# Side-chain substitutions in a minibinder for a bacterial ubiquitin-like domain

The starting design was a helical minibinder of 67 residues that laid its second and third helices against a bacterial ubiquitin-like domain-containing protein.

Target sequence, possibly one domain of the full protein: MGMLTVNIWDATGAKRQEVQMPDDAPVNRILAVLLEKMKFPQHGPDGQLLSYKFHHKNSGKQLLDDQTLSSAGVKDGDILRLQPEITAGGWRFGAECSAMPVCQTSRG

Starting design: SPAMERVADRLTEQEVARRVSSRRLRRRLIRNLKRFMRRKLRRTPMSADEIRSRLRNNTDIAAELMA

Predicted structure:
């Protein structure tokens, strides 16, 4: 078990913070701690729930919630971008509907 | 600056000792935070207050994840 220094960026890159984390911490726990400590919004403008994922900028991969930093191949100094995703039932109605029976929602 | 790096080292030891009771975790966290702060100071000069603020935030996050 070791400690990694990672650069945490928000989706725009405007908020950037270097963080020390154990390399065996689960991604979902890291997300929960960082969302709270860095005060990331959990709801979008229409009140829809946001789900955040890490984008590992150096490899181009999105980290899975059940991975650790070590199992995902994150190295010291790498960049992880917190990417908000709208959960099913939100803004995804018009873009991607394969997981829901009602695919089309008009937007004015 | 070497003088500011020594200040950062001392502040790291104080902050970790304040937040972490486990001897094993303290040693690991102090080693990693000292390396982190020295690297940061080489890139960006900081005042003692800025160092203290960054240490508090980073120690808080790391301690939470290691608990």
């Amino acid at each position: 078990m070791g400690m990694l220094t990672v650069n945490i960026w928000d989706a725009t890159g405007a908020k950037r913070q270097e963080v020390q984390m154990p390399d065996d911490a689960p991604v979902n726990r890291i997300l929960a701690v960082l969302l709270e400590k860095m005060k990331f919004p959990q709801h979008g403008p229409d009140g829809q729930l946001l789900s955040y994922k890490f984008h590992h900028k150096n490899s181009g991969k999105q980290l899975l919630d059940d991975q650790t930093l070590s199992s995902a191949g994150v190295k010291d100094g790498d960049i992880l971008r917190l990417q908000p995703e709208i959960t099913a039932g939100g803004w995804r109605f018009g873009a991607e509907c394969s997981a829901m029976p009602v695919c089309q929602t008009s937007r004015g | 600056s070497p003088a500011m790096e020594r200040v950062a080292d001392r502040l790291t030891e104080q902050e970790v000792a304040r937040r972490v009771s486990s001897r094993r975790l303290r040693r690991r966290l102090i080693r990693n935070l000292k390396r982190f702060m020295r690297r940061k100071l080489r890139r960006t000069p900081m005042s003692a207050d800025e160092i203290r603020s960054r240490l508090r935030n980073n120690t808080d996050i790391a301690a939470e994840l290691m608990a």

Binder helix 2 lay across the target's strands, with N32 on target M3 and F36 on target T5, E18 and Q20. Binder R39 and K40 formed salt bridges with target D76 and E18, respectively. From helix 3, I61 and L65 reached a largely nonpolar surface where a target strand met a helix.

All structures here, and all gains, losses and neutral effects, were computed estimates rather than measurements. Each round altered the template, meaning the best design so far, and was judged against it.

## 1. L65->K

Predicted affinity fell sharply with L65->K. In helix 3, the leucine had nestled among target M21, P22, R29, I30 and V33, whereas the lysine variant could not be placed reliably on the target. Burying a charge among mostly nonpolar groups was probably too costly, and the leucine stayed.

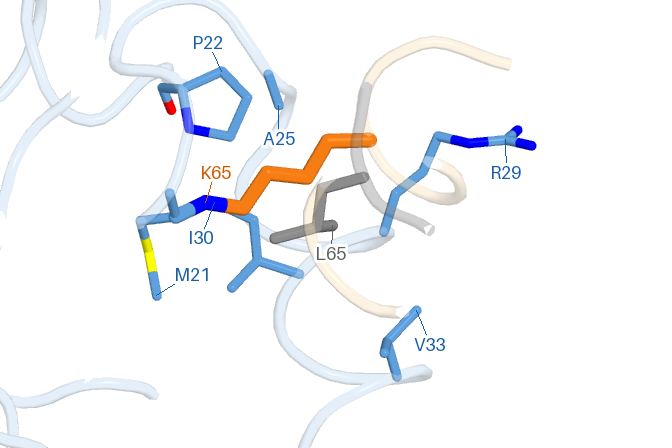
L65->K, with the old side chain in gray, the new one in orange, and target M21, P22, A25, R29, I30 and V33 in blue. These views use one predicted model apiece and draw its polar contacts as dashes; some don't hold up in repeat predictions, and the text doesn't count them.

## 2. A62->L

The substitution A62->L improved predicted binding. Alanine in helix 3 had only grazed target M3 and Q20, but leucine rested against both and reached target M21 and P22. Filling this space apparently outweighed the loss of a salt bridge between binder D60 and target K37. This variant became the template.

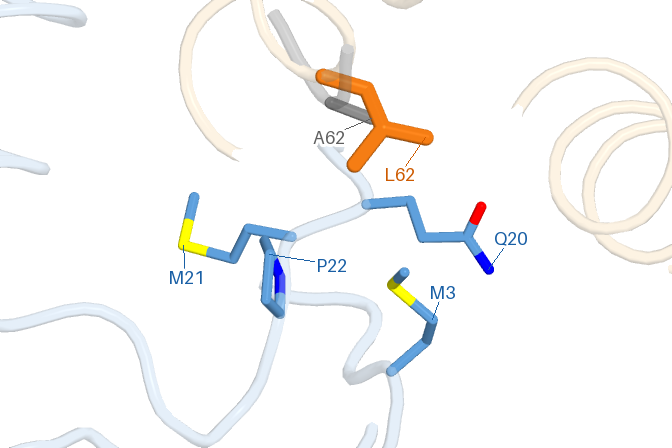
A62->L beside target M3, Q20, M21 and P22.

## 3. N32->F

N32->F came out behind in the prediction and was dropped. Both side chains touched target M3 from helix 2, so the ring found no new partner, while a salt bridge from binder R43 to target E18 disappeared. The bulky ring may have shifted the helix.

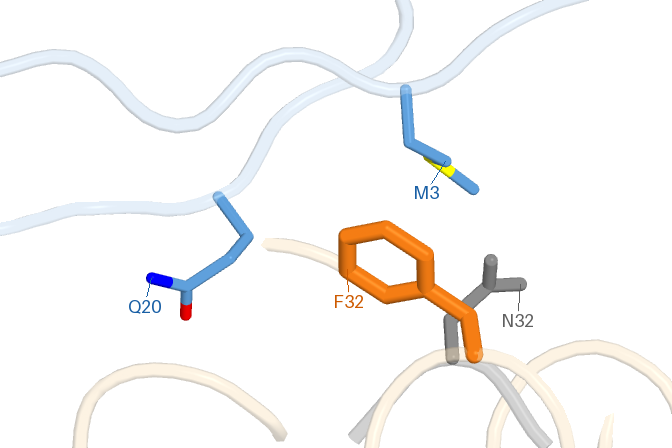
N32->F with target M3 and Q20.

## 4. R35->Q + K40->L

With R35->Q + K40->L, predicted binding was essentially unchanged. In helix 2, position 35 had no lasting target contact before or after, while position 40 traded its salt bridge to target E18 for packing against the same residue. Binder M66 also left target M3. The new packing may have offset the losses, but neither substitution was tested alone or kept.

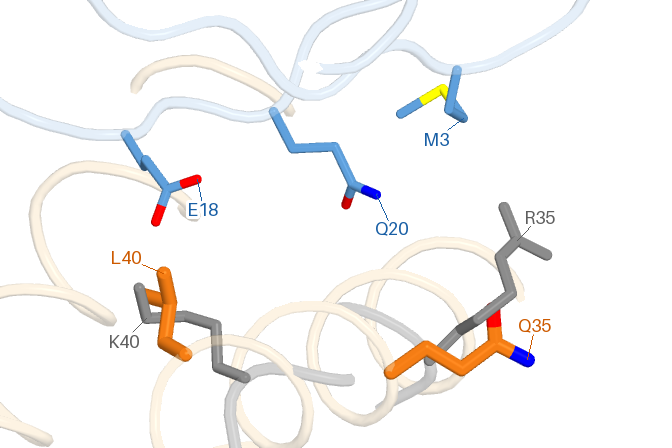
K40->L and R35->Q, shown with target M3, E18 and Q20.

## 5. I61->Q

I61->Q greatly reduced predicted binding. The helix 3 isoleucine had sat against target V19, L34 and K37, and with glutamine no dependable bound arrangement emerged. An amide gives up hydrogen bonds to water when buried, and this greasy patch probably offered little in return. The template kept I61.

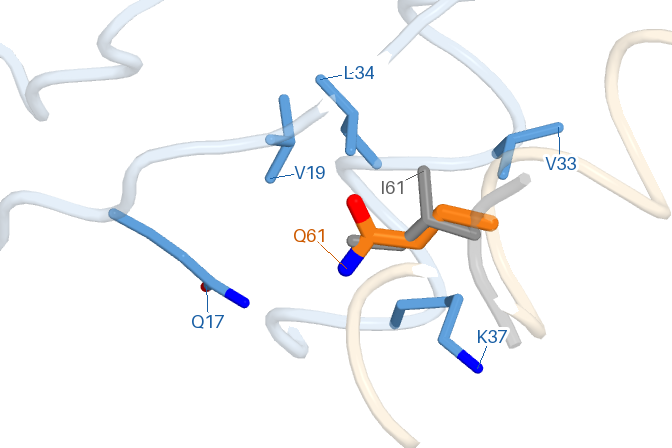
I61->Q among target Q17, V19, V33, L34 and K37.

## 6. S53->E

Predicted affinity held about level after S53->E. Neither serine nor glutamate engaged the target consistently from this part of helix 3, which likely explained why the added charge mattered so little. The template stayed as it was.

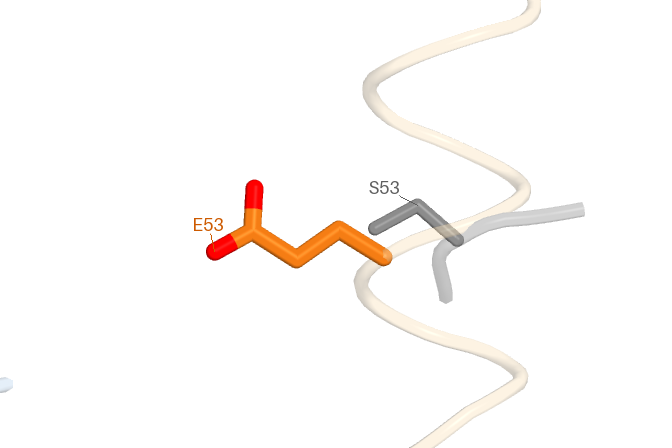
S53->E, with no target residue near enough to be drawn.

## 7. L62->W

Predicted affinity decreased with L62->W, so leucine was retained. Tryptophan still met target M3 and M21 but gave up Q20 and P22. Binder M66 moved from target M3 to P22, and binder R39 lost its salt bridge to target D76. Alongside round 2, this suggested a space of limited size, underfilled by alanine and crowded by tryptophan.

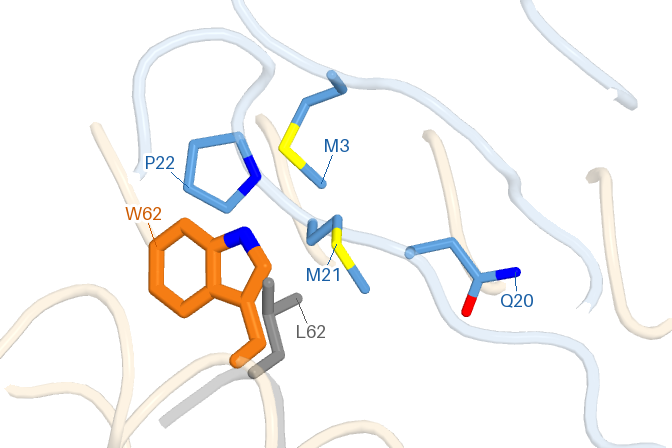
L62->W next to target M3, Q20, M21 and P22.

## 8. N32->I + R54->S

The pair N32->I + R54->S came out far ahead in the prediction, and both entered the template. Isoleucine leaned on target M3 as asparagine had, while position 54 in helix 3 had no stable target contact in either form. Binder L62 lost touch with target M21, and binder M66 with target M3.

These contacts did not explain so large a gain. A compact nonpolar side chain plausibly suited the methionine better than an amide or a large ring, but the credit could not be divided between the two substitutions.

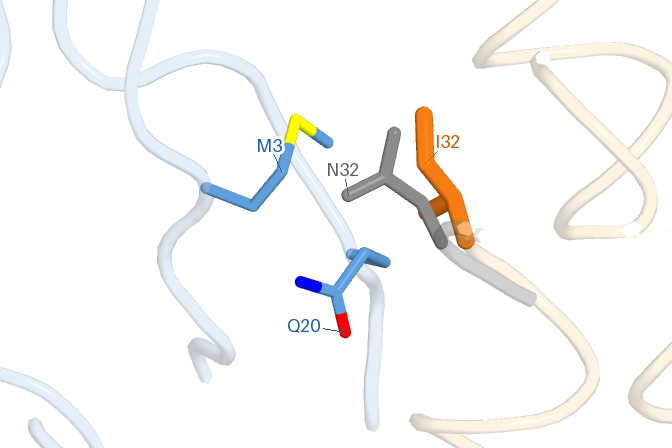
N32->I beside target M3 and Q20.

## 9. F36->S + R43->Y

Predicted binding was reduced severely by F36->S + R43->Y, and both helix 2 substitutions were discarded. Phenylalanine had covered target T5, E18 and Q20, whereas serine reached only Q20, albeit with a hydrogen bond. Tyrosine gave up the arginine's salt bridge to target E18 and found no regular partner. Either loss could have mattered, and the end of a like-charge approach between binder E64 and target E36 did not rescue the pair.

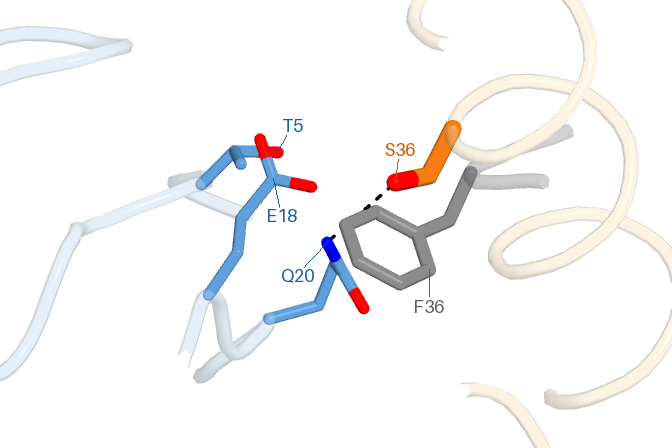
F36->S with target T5, E18 and Q20.

## 10. F36->W

F36->W left predicted binding about the same and was not adopted. Tryptophan lost target T5 but still lay over E18 and Q20, adding a hydrogen bond to E18. Either aromatic ring seemed able to cover this stretch of the target's strands.

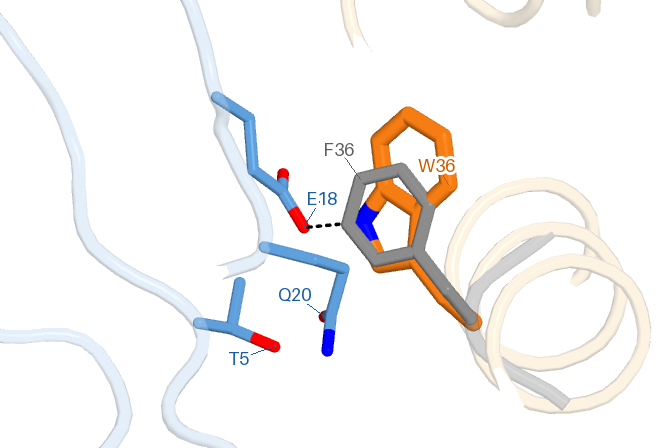
F36->W alongside target T5, E18 and Q20.

## 11. I32->A

After I32->A, predicted affinity fell. Alanine still touched target M3 and made a backbone hydrogen bond to target Q20, while binder L62 and M66 regained target M21 and M3, respectively. However, binder R19 came close to the similarly charged target K37. That repulsion, or a methyl group's thinner coverage of target M3, may have caused the decline. Isoleucine stayed.

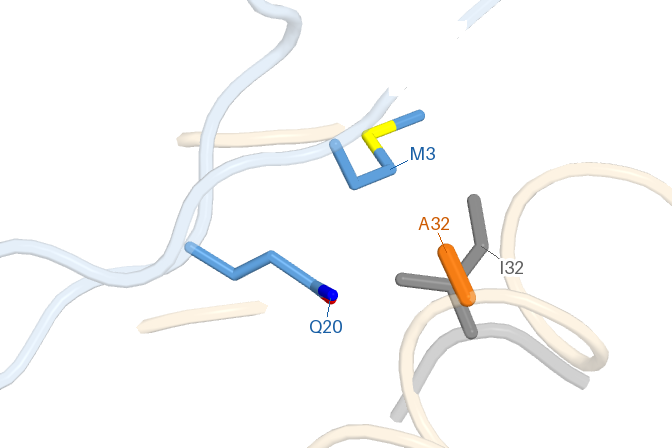
I32->A near target M3 and Q20.

## 12. M4->S + S54->R

The variant with M4->S + S54->R came out behind in the prediction and was set aside. Position 4, in helix 1, had no persistent target contact either way. The restored arginine formed a salt bridge with target E18, but binder R43 lost its own bridge to that residue and binder F36 left target T5. The arginines may have competed for one carboxylate, although an effect of M4->S on the binder's fold could not be excluded.

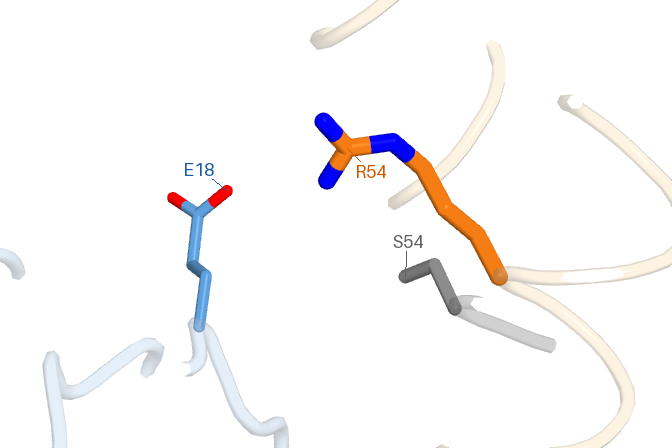
S54->R with target E18.

## 13. I61->F

I61->F reduced predicted binding, leaving the template as before. The ring kept target V19 and L34 and added M21 and V33, but let go of K37. It fared less badly than glutamine had, suggesting that this site needed nonpolar character first and also preferred the shape of isoleucine.

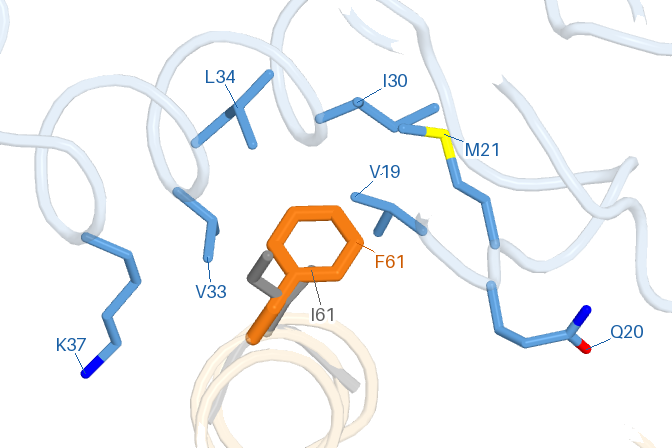
I61->F amid target V19, M21, V33, L34, K37 and their neighbours.

## 14. E64->V

With E64->V, predicted affinity showed no clear change. Valine in helix 3 preserved the backbone hydrogen bond to target R29 and the contact with target V33, and binder L65 gained its own backbone bond to R29. The substitution removed both a like-charge approach to target E36 and packing against target K37. These effects may have cancelled, and glutamate remained.

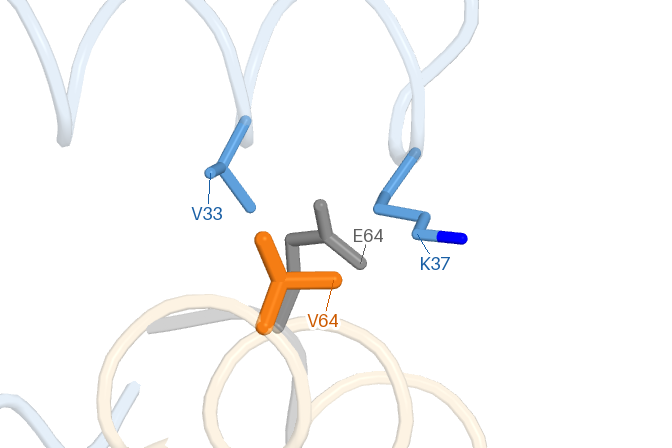
E64->V beside target V33 and K37.

## 15. N58->M

Predicted affinity decreased with N58->M, which was not kept. From helix 3, asparagine had hydrogen-bonded to the backbone of target E18 and Q20 while touching V19. Methionine lay against target V19 and Q20, but its side chain could not make those bonds. Binder F36, N57 and L62 also parted from target T5, Q17 and M3, respectively, so the amide had probably helped to seat the wider interface.

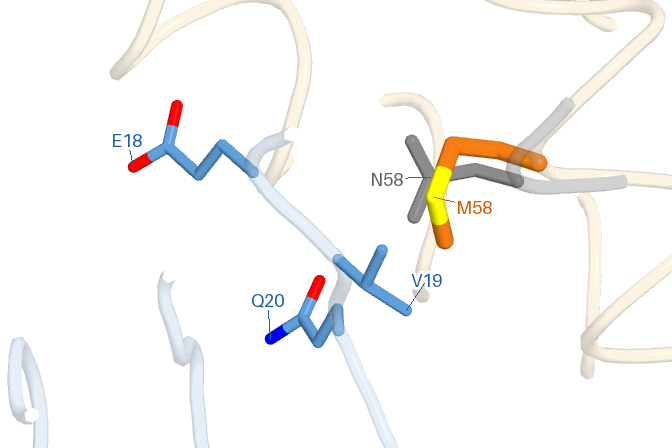
N58->M with target E18, V19 and Q20.

## 16. N57->L

Predicted affinity rose with N57->L, which joined the template. Asparagine in helix 3 had touched only target Q17, and leucine extended that contact to target K37 and M38. It likely enlarged the nonpolar interface by meeting the methionine and the hydrocarbon part of the lysine.

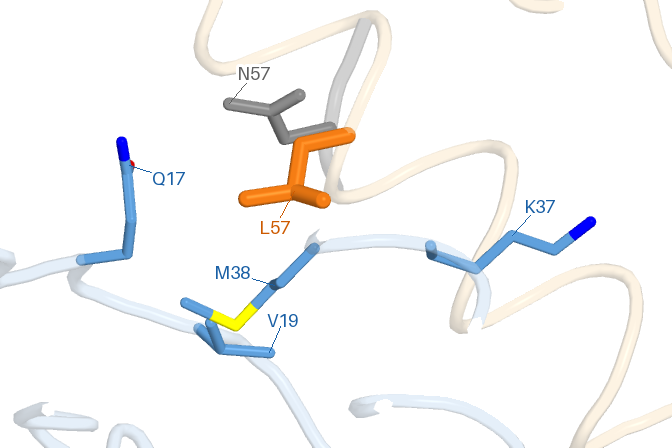
N57->L among target Q17, V19, K37 and M38.

## The final design and what the predictions favor

The best design of the series carried N32->I + R54->S + N57->L + A62->L. It came out far ahead of the start in the prediction, with a confidently modelled interface.

Final design: SPAMERVADRLTEQEVARRVSSRRLRRRLIRILKRFMRRKLRRTPMSADEIRSSLRLNTDILAELMA

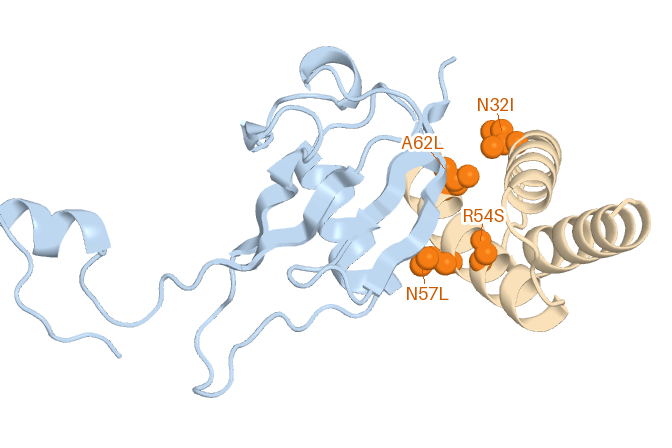
The whole final complex, with the target in pale blue, the binder in pale orange and the side chains that differ from the start as orange spheres.

Against this target, the predictions favor an aliphatic face on binder helix 3: leucine at 57 against target K37 and M38, isoleucine at 61 against V19 and L34, leucine at 62 against M3 and Q20, and leucine at 65 against P22, I30 and V33. Within that face they favor asparagine at 58, whose amide bonds to the target's strand backbone.

On helix 2, they favor an aromatic ring at 36 and isoleucine over alanine or phenylalanine at 32. Basic residues at 39, 40 and 43 pair with target D76 and E18, although the bridge from 40 appears replaceable. Serine at 54 is supported only by paired substitutions, while binder positions 35, 53 and 64 tolerated the replacements tried.

The predictions argue against a charge at binder position 65, a polar side chain at 61, aromatic bulk at 32, 61 or 62, losing the hydrogen bonds at 58, and removing the ring at 36 together with the salt bridge at 43.